# Designing a nanobody against a bacterial glutathione S-transferase domain protein

The target is a bacterial glutathione S-transferase domain protein.

Target sequence: MIILHIAKRKDWEDGLEKGEYSPRSLSFEGFIHCSTAEQIINIANANFKNEKGLVLLCIDSSKVKAEIHFEKGGREYYPHIYGPLNLDAVVKTCEFEPGLDGNFSLPAGVEELVRLFK

Starting nanobody (both chains are numbered sequentially): QVQLVESGGGSVQAGGSLRLSCAASGYTLSTANIGWFRQAPGKEREGVAALDVEGGRAYYADSVKGRFTVSLDNAKNTVYLQMNSLKPEDTALYYCAASNRRGGYLTDEGRWDYWGQGTQVTVSA

Modelled complex:
């Protein structure tokens, strides 16, 4: 299935250079925060409102080498990747920019991608 | 008006203990993400401990695991940082922070909405 991650462009580009993606949450919380397609816009608006320079990573969960656990974050369960993200698990990246009201919408093609990887 | 007020800092010898408090007003901590951060002179602010209250998880920086404990007193709307076995390296200005962000985001990538003014901790050799 497709799971989604909001990355800072700088961190994603560093991962491309180093051959694996490791955001700060991995060292502090022990995992990479992910969301389903149904969750990602609420997460973006709650945590990243007005923030520019973001990239949405579309991840094929079956290709992720680290363990994935669905765990409670607040009141809902979210996919968490417990280790560095191997780059070949990322099947699509999208520019992820807020609209004029500071809120986000799902980039074009992401819904179709989610359906194809069921 | 949201206020976070830290207290309990001070000077202590290495090996000693301190308990920091962060009292919140105008904001309910029992549904918040709560963090403790520190900044030593000439260094970047770093996360020390964090609490996803609704998720029931606490996280600690490797440098403080086993020595520091974060807890919440719902009745007092106050979060604590119990600091044991203190080392000179723990000397810093300590801040509490809170956020109502979703998904249990506890790093600075999720941004923190409210910050206290800080309380100084000094550990002498």
């Amino acid at each position: 299935m497709i799971i989604l991650h909001i990355a800072k462009r700088k961190d994603w580009e560093d991962g491309l250079e180093k051959g694996e993606y490791s955001p700060r949450s991995l060292s502090f919380e022990g995992f990479i925060h992910c969301s389903t397609a149904e969750q990602i816009i609420n997460i973006a608006n709650a945590n990243f409102k007005n923030e520019k320079g973001l990239v949405l990573l579309c991840i094929d969960s079956s290709k992720v080498k680290a363990e994935i656990h669905f765990e409670k974050g607040g009141r809902e369960y979210y996919p968490h990747i417990y280790g560095p993200l191997n780059l070949d698990a990322v099947v699509k990246t999208c520019e992820f920019e807020p609209g004029l009201d500071g809120n986000f919408s799902l980039p074009a093609g992401v819904e179709e991608l989610v359906r194809l990887f069921k | 008006q949201v206020q976070l007020v830290e207290s309990g800092g001070g000077s202590v010898q290495a090996g000693g203990s301190l308990r920091l408090s962060c009292a919140a007003s105008g904001y309910t901590l029992s549904t918040a993400n709560i963090g403790w951060f520190r900044q030593a002179p000439g260094k970047e602010r770093e996360g020390v401990a964090a609490l996803d209250v609704e998720g029931g998880r606490a996280y600690y920086a490797d440098s403080v695991k086993g020595r520091f404990t974060v807890s919440l007193d719902n009745a007092k709307n106050t979060v604590y940082l119990q600091m044991n076995s203190l080392k000179p390296e723990d000397t810093a200005l300590y801040y509490c922070a809170a956020s109502n962000r979703r998904g249990g985001y506890l790093t600075d990538e999720g941004r923190w909405d409210y910050w206290g003014q800080g309380t100084q901790v000094t550990v002498s050799a």

None of these binders has been made or assayed; all structures and binding effects are predictions.

## 1. Positions 106, 108 and 111

Changing the binder's leucine 106 to glutamine, aspartate 108 to valine and arginine 111 to glycine gives predicted binding inferior to that of the running best, here the starting design. Originally, Leu106 lies against target Glu29 and forms a backbone hydrogen bond with it, while Asp108 and Arg111 make salt bridges to target Arg24 and Glu51. The variant cannot be placed reliably, and the effects of these CDR3 mutations cannot be separated.

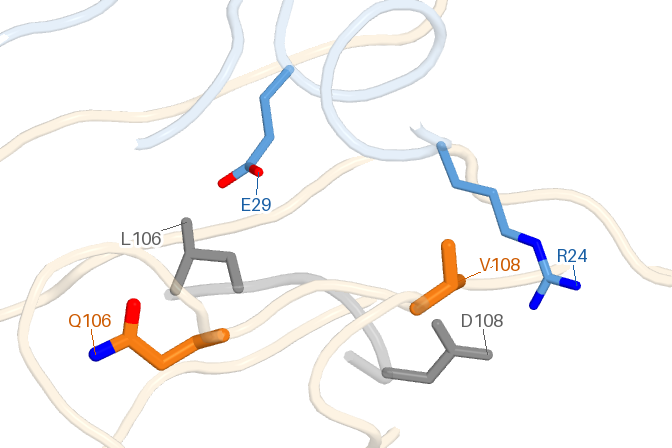
Aspartate 108 to valine and leucine 106 to glutamine near target Arg24 and Glu29, with old side chains gray, new ones orange and target residues blue. Only one of the repeated predictions is pictured each time, with dashes for its possible hydrogen bonds; only those that persist from model to model count as bonds in the text.

## 2. Position 54

If the binder takes on glutamate 54 to serine, its predicted engagement with the target is impaired. In CDR2, Glu54 touches target Gly74 and pairs with target Arg75. Serine is short and neutral, so losing that salt bridge is a plausible cause, although the variant's pose is uncertain.

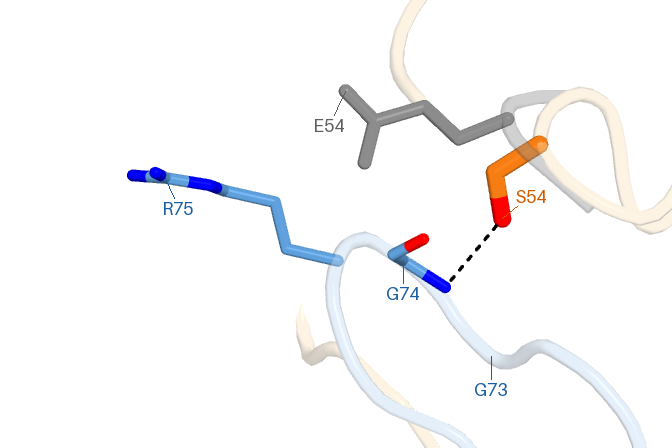
Glutamate 54 to serine, beside target Gly73, Gly74 and Arg75.

## 3. Position 108

The short version for aspartate 108 to valine alone: binding is predicted to be worse. Valine cannot reproduce the salt bridge to target Arg24, and no dependable pose emerges.

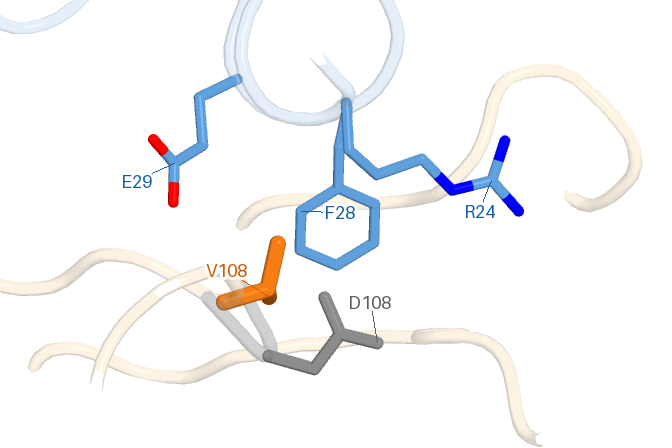
Aspartate 108 to valine, with target Arg24, Phe28 and Glu29.

## 4. Position 108

Mutating aspartate 108 to serine is expected to compromise binding, and the pose is again unresolved. Serine is polar but, like valine, uncharged, which suggests that the starting pose relies on a negative charge facing target Arg24.

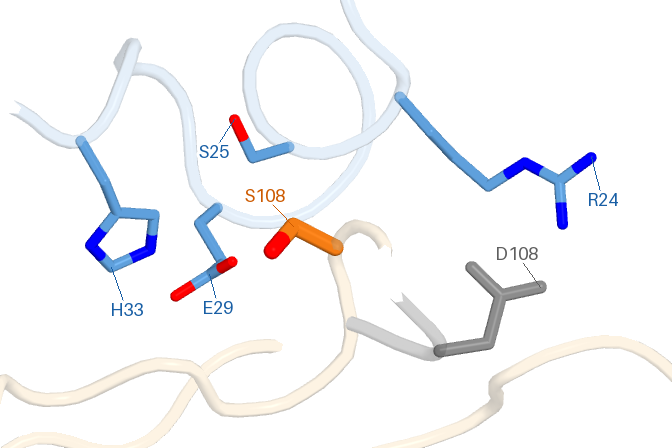
Aspartate 108 to serine, overlaid on the earlier pose near target Arg24, Ser25, Glu29 and His33.

## 5. Positions 57, 106 and 110

With arginine 57 to aspartate, leucine 106 to valine and glycine 110 to glutamate, modelled binding drops sharply. Arg57 in CDR2 pairs with target Glu71, which aspartate could repel. Valine shortens the side chain against target Glu29, and glutamate adds bulk and charge where glycine grazes target Asn47. Any of these could matter, and there is no trustworthy pose to decide among them.

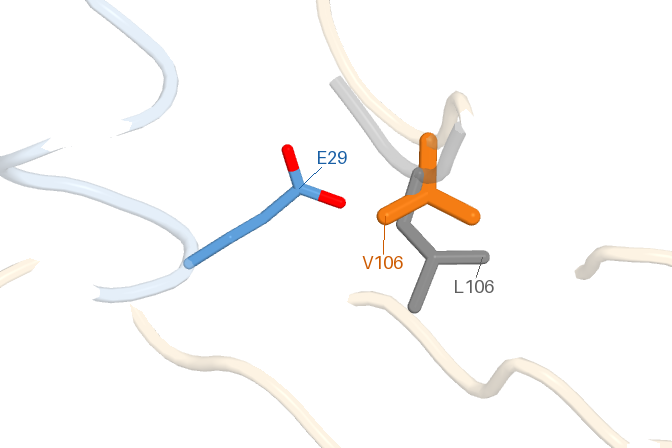
Leucine 106 to valine, beside target Glu29.

## 6. Position 101

With arginine 101 to lysine, the binder is predicted to bind much as before. Arg101 in CDR3 has no lasting contact, and lysine only brushes target Ala46. Exchanging long, positive side chains apparently matters little here, and the running best stands.

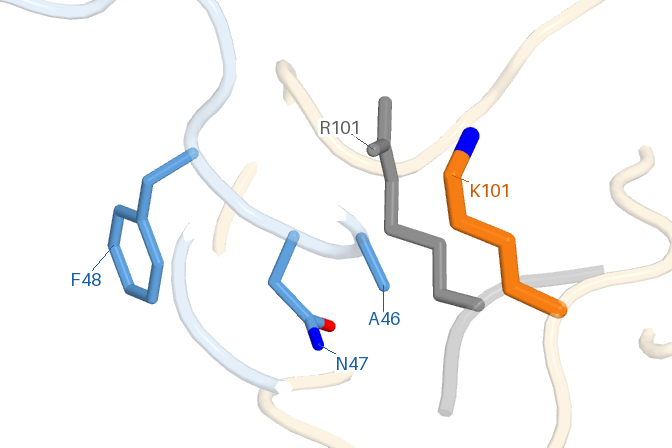
Arginine 101 to lysine, near target Ala46, Asn47 and Phe48.

## 7. Position 101

Set against the running best, the arginine 101 to isoleucine variant shows superior predicted binding. Isoleucine settles against target Asn47, while binder Tyr105 loses its contact with that residue. A compact, nonpolar side chain may fit this helical surface better than a flexible, charged one. This design becomes the running best.

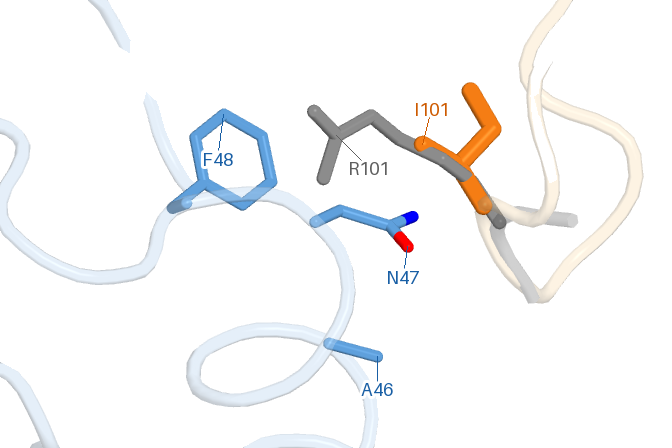
Arginine 101 to isoleucine, near target Ala46, Asn47 and Phe48.

## 8. Position 108

If this running best takes on aspartate 108 to valine, its predicted engagement is severely impaired, and the binder has no well-defined placement. Asp108 now only skims target Arg24, so the contacts do not explain so large a loss.

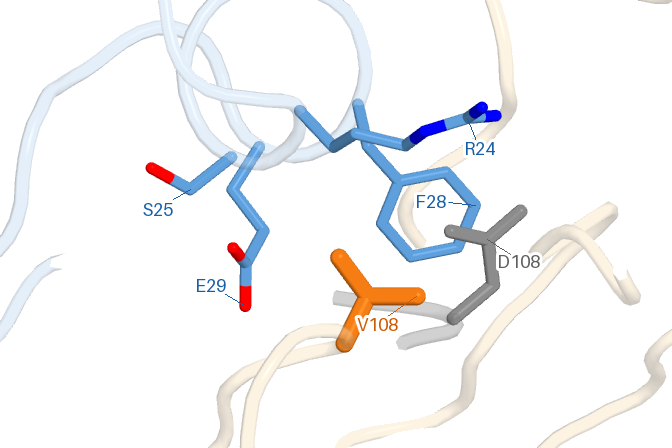
Aspartate 108 to valine, with target Arg24, Ser25, Phe28 and Glu29.

## 9. Position 58

For alanine 58 to threonine, the prediction in brief is essentially no change. Neither residue makes steady contact with the target from this CDR2 position, which probably explains the tolerance. The running best stays as it is.

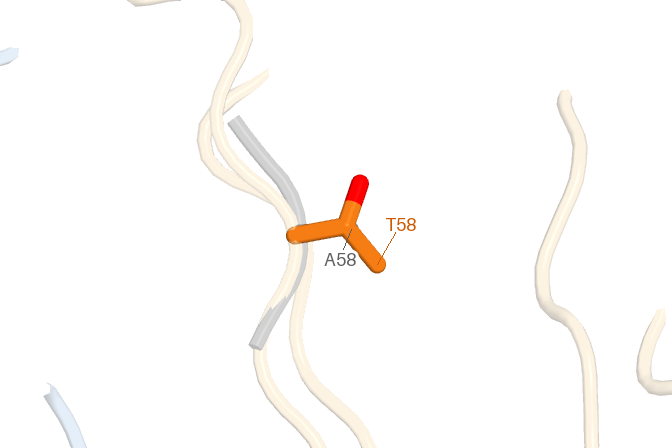
Alanine 58 to threonine, with no target residue close enough to be drawn.

## 10. Position 104

Mutating glycine 104 to serine is expected to compromise binding badly. This CDR3 glycine lightly touches target Glu29, His33, Gly73 and Gly74. There may be no room for a side chain, or the loop may need glycine's backbone freedom; the variant's pose is too uncertain to say.

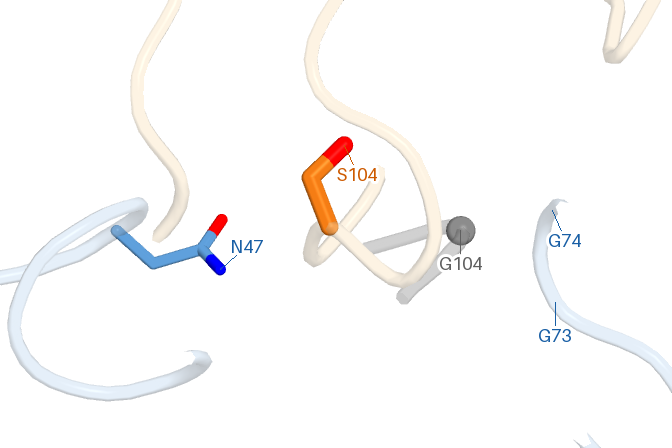
Glycine 104 to serine, near target Asn47, Gly73 and Gly74.

## 11. Positions 58, 108 and 110

With alanine 58 to threonine, aspartate 108 to valine and glycine 110 to serine, modelled binding rises. The pose shifts, and position 108 trades its faint contact with target Arg24 for one with target Phe48, a natural nonpolar partner for valine. Ser110 also meets Phe48 and hydrogen-bonds to target Glu51, where glycine had no steady contact. Thr58 stays out of the interface.

Elsewhere, binder Tyr59 gains target Phe28, Ile101 gains target Ala46, and the Gly104 backbone bonds to target His33. Binder Asp52 and Glu54 give up contacts around target Gly74 and Arg75.

Alone, Val108 is harmful and Thr58 neutral in the predictions, so valine's worth appears to depend on its neighbours and the pose. Ser110 is never tested alone, and the credit belongs to the combination, which becomes the running best.

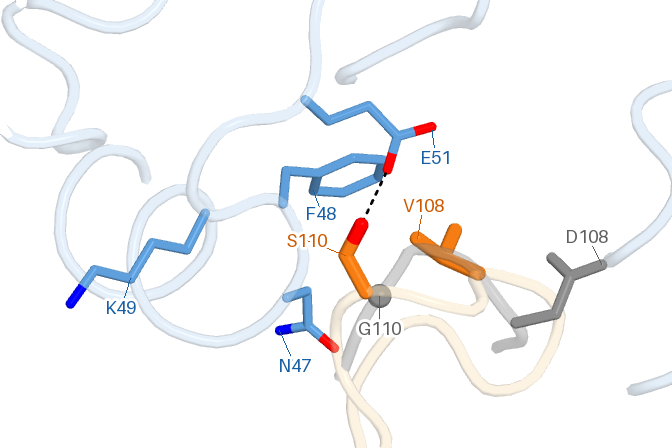
Aspartate 108 to valine and glycine 110 to serine near target Asn47, Phe48, Lys49 and Glu51, with the old binder overlaid on the new pose.

## 12. Positions 101, 102 and 110

With isoleucine 101 to arginine, arginine 102 to isoleucine and serine 110 to proline, the binder is expected to bind about as well as before. The pose moves, and position 101 exchanges target Ala46 for Asn47. Where Arg102 grazed target Gly74, isoleucine lies against target Asn42, Ile43 and Ala46, with a backbone hydrogen bond to Asn47. Proline, which has no hydroxyl, loses serine's contacts with target Phe48 and Glu51. CDR2 regains target Gly74, while binder Gly104 and Tyr105 shed contacts. Gains and losses may cancel, and the running best is unchanged.

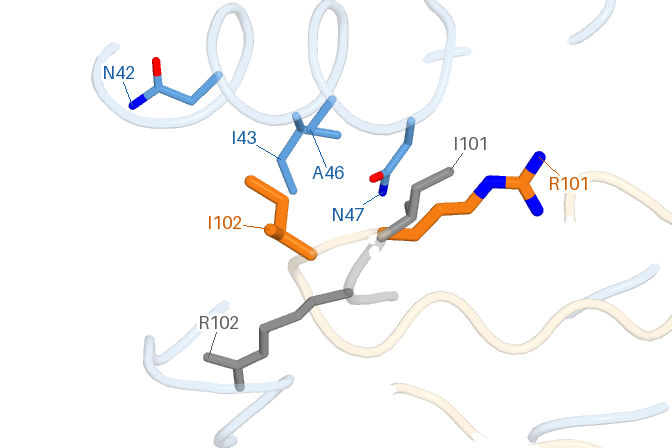
Arginine 102 to isoleucine and isoleucine 101 to arginine near target Asn42, Ile43, Ala46 and Asn47, with the old binder overlaid on the new pose.

## 13. Position 108

The valine 108 to arginine variant is predicted to bind less well than the running best. Arginine keeps the contact with target Phe48 and adds a salt bridge to target Glu51, but also presses against positively charged target Lys8. Repulsion may outweigh the new pairing.

Nearby, binder Tyr105 gains backbone hydrogen bonds to target Glu29 and His33, and Leu106 reaches target Phe28. Binder Ile101, Gly104 and Tyr105 lose target Ala46, His33 and His5, respectively.

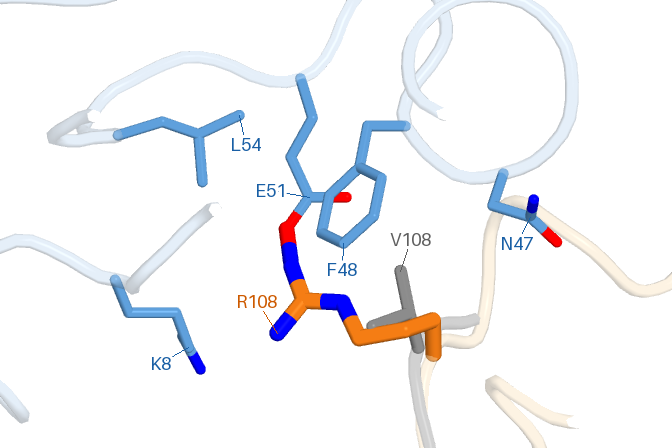
Valine 108 to arginine, among target Lys8, Asn47, Phe48, Glu51 and Leu54.

## 14. Position 106

If the binder takes on leucine 106 to lysine, its predicted engagement is greatly impaired. Leucine rests against target Glu29 and bonds to it through the backbone. Lysine might seem a good partner for glutamate, yet no credible pose results. The site may need leucine's shape and nonpolar surface more than an opposite charge.

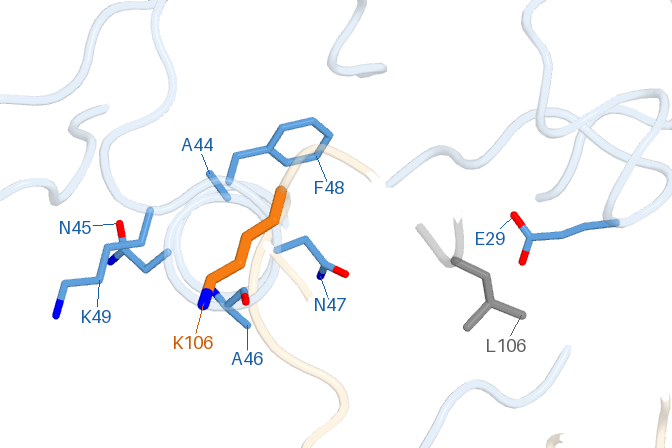
Leucine 106 to lysine, overlaid on the earlier pose near target Glu29, Asn47 and Phe48.

## 15. Position 100

The short version for asparagine 100 to glycine: binding is predicted to be better. Neither residue holds a contact with the target. The surrounding contacts rearrange as in design 13, including the Tyr105 backbone bonds to target Glu29 and His33. Since that design fares worse, these changes alone cannot explain the gain. Glycine may let CDR3 bend with less strain. This design becomes the running best.

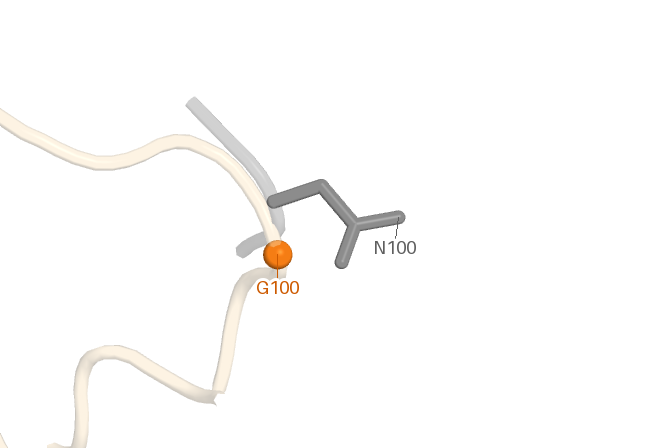
Asparagine 100 to glycine, with no target residue close enough to be drawn.

## 16. Position 105

Mutating tyrosine 105 to tryptophan is expected to compromise binding. Both residues lie against target His33, Ile43, Asn47 and Phe48, with backbone hydrogen bonds to Glu29 and His33. The contacts therefore offer no explanation, though the larger ring may fit less comfortably.

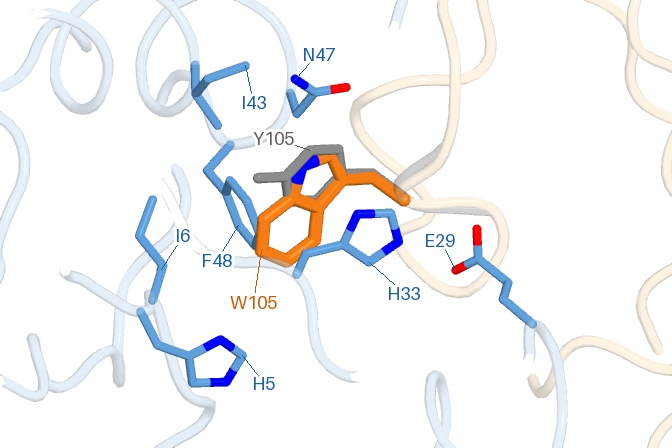
Tyrosine 105 to tryptophan, among target Glu29, His33, Ile43, Asn47 and Phe48.

## 17. Position 105

With tyrosine 105 to glutamate, modelled binding drops steeply. The pose shifts, and glutamate leaves target Ile43 and Phe48, hydrogen-bonding to target His33 and His80 and, through the backbone, Asn47. Binder Glu54 regains its salt bridge to target Arg75, but Leu106 loses target Phe28 and its bond to Glu29. The new polar contacts seem a poor substitute for an aromatic ring in a partly nonpolar pocket.

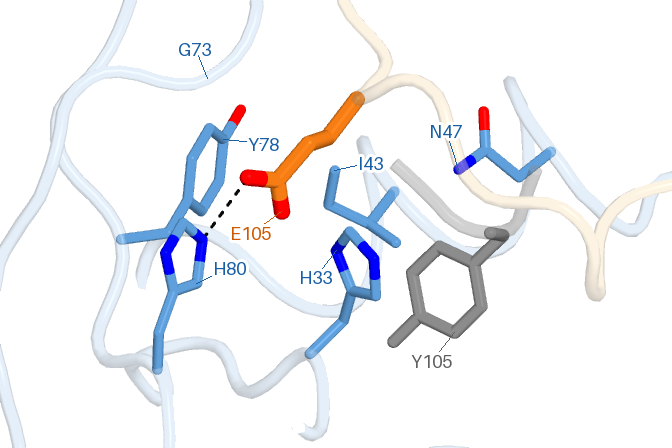
Tyrosine 105 to glutamate near target His33, Ile43, Asn47 and His80, with the old binder overlaid on the new pose.

## The overall best design

Design 15 is the best, with far better predicted binding than the start and a confidently modelled interface. It carries alanine 58 to threonine, asparagine 100 to glycine, arginine 101 to isoleucine, aspartate 108 to valine and glycine 110 to serine.

Final sequence: QVQLVESGGGSVQAGGSLRLSCAASGYTLSTANIGWFRQAPGKEREGVAALDVEGGRTYYADSVKGRFTVSLDNAKNTVYLQMNSLKPEDTALYYCAASGIRGGYLTVESRWDYWGQGTQVTVSA

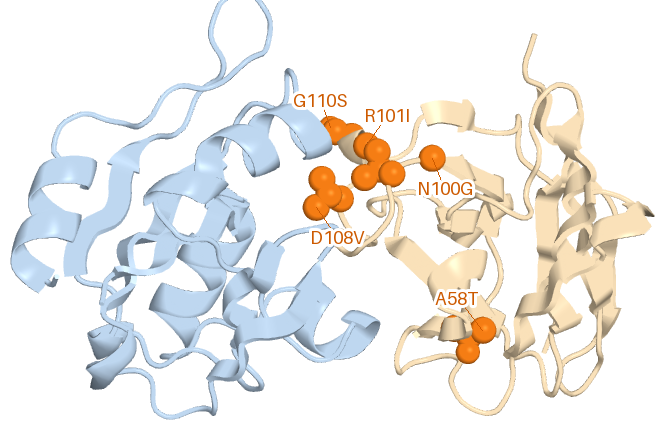
The whole final complex, with the target pale blue, the binder pale orange and side chains that differ from the start as orange spheres.

## What this target wants

The predictions favor an interface carried by the binder's CDR3. Tyr105 supplies a moderately sized aromatic ring among target His33, Ile43, Asn47 and Phe48. Nonpolar Leu106 covers target Phe28 and Glu29, Thr107 meets Arg24 and Phe28, and Arg111 bonds backbone to backbone with Asn47. Outside CDR3, binder Ala50, Tyr59 and Ala61 also gather around target Phe28.

At target Phe48, the predictions favor small, nonpolar Val108 together with Ser110, whose hydroxyl suits target Glu51. They also favor glycine at binder positions 100 and 104 and isoleucine at 101, although none appears among the final steady contacts.

They disfavor tryptophan or glutamate at 105, lysine at 106, arginine at 108 and serine at 104. In the starting pose, they also disfavor removing the charge of Glu54 or Asp108 on its own.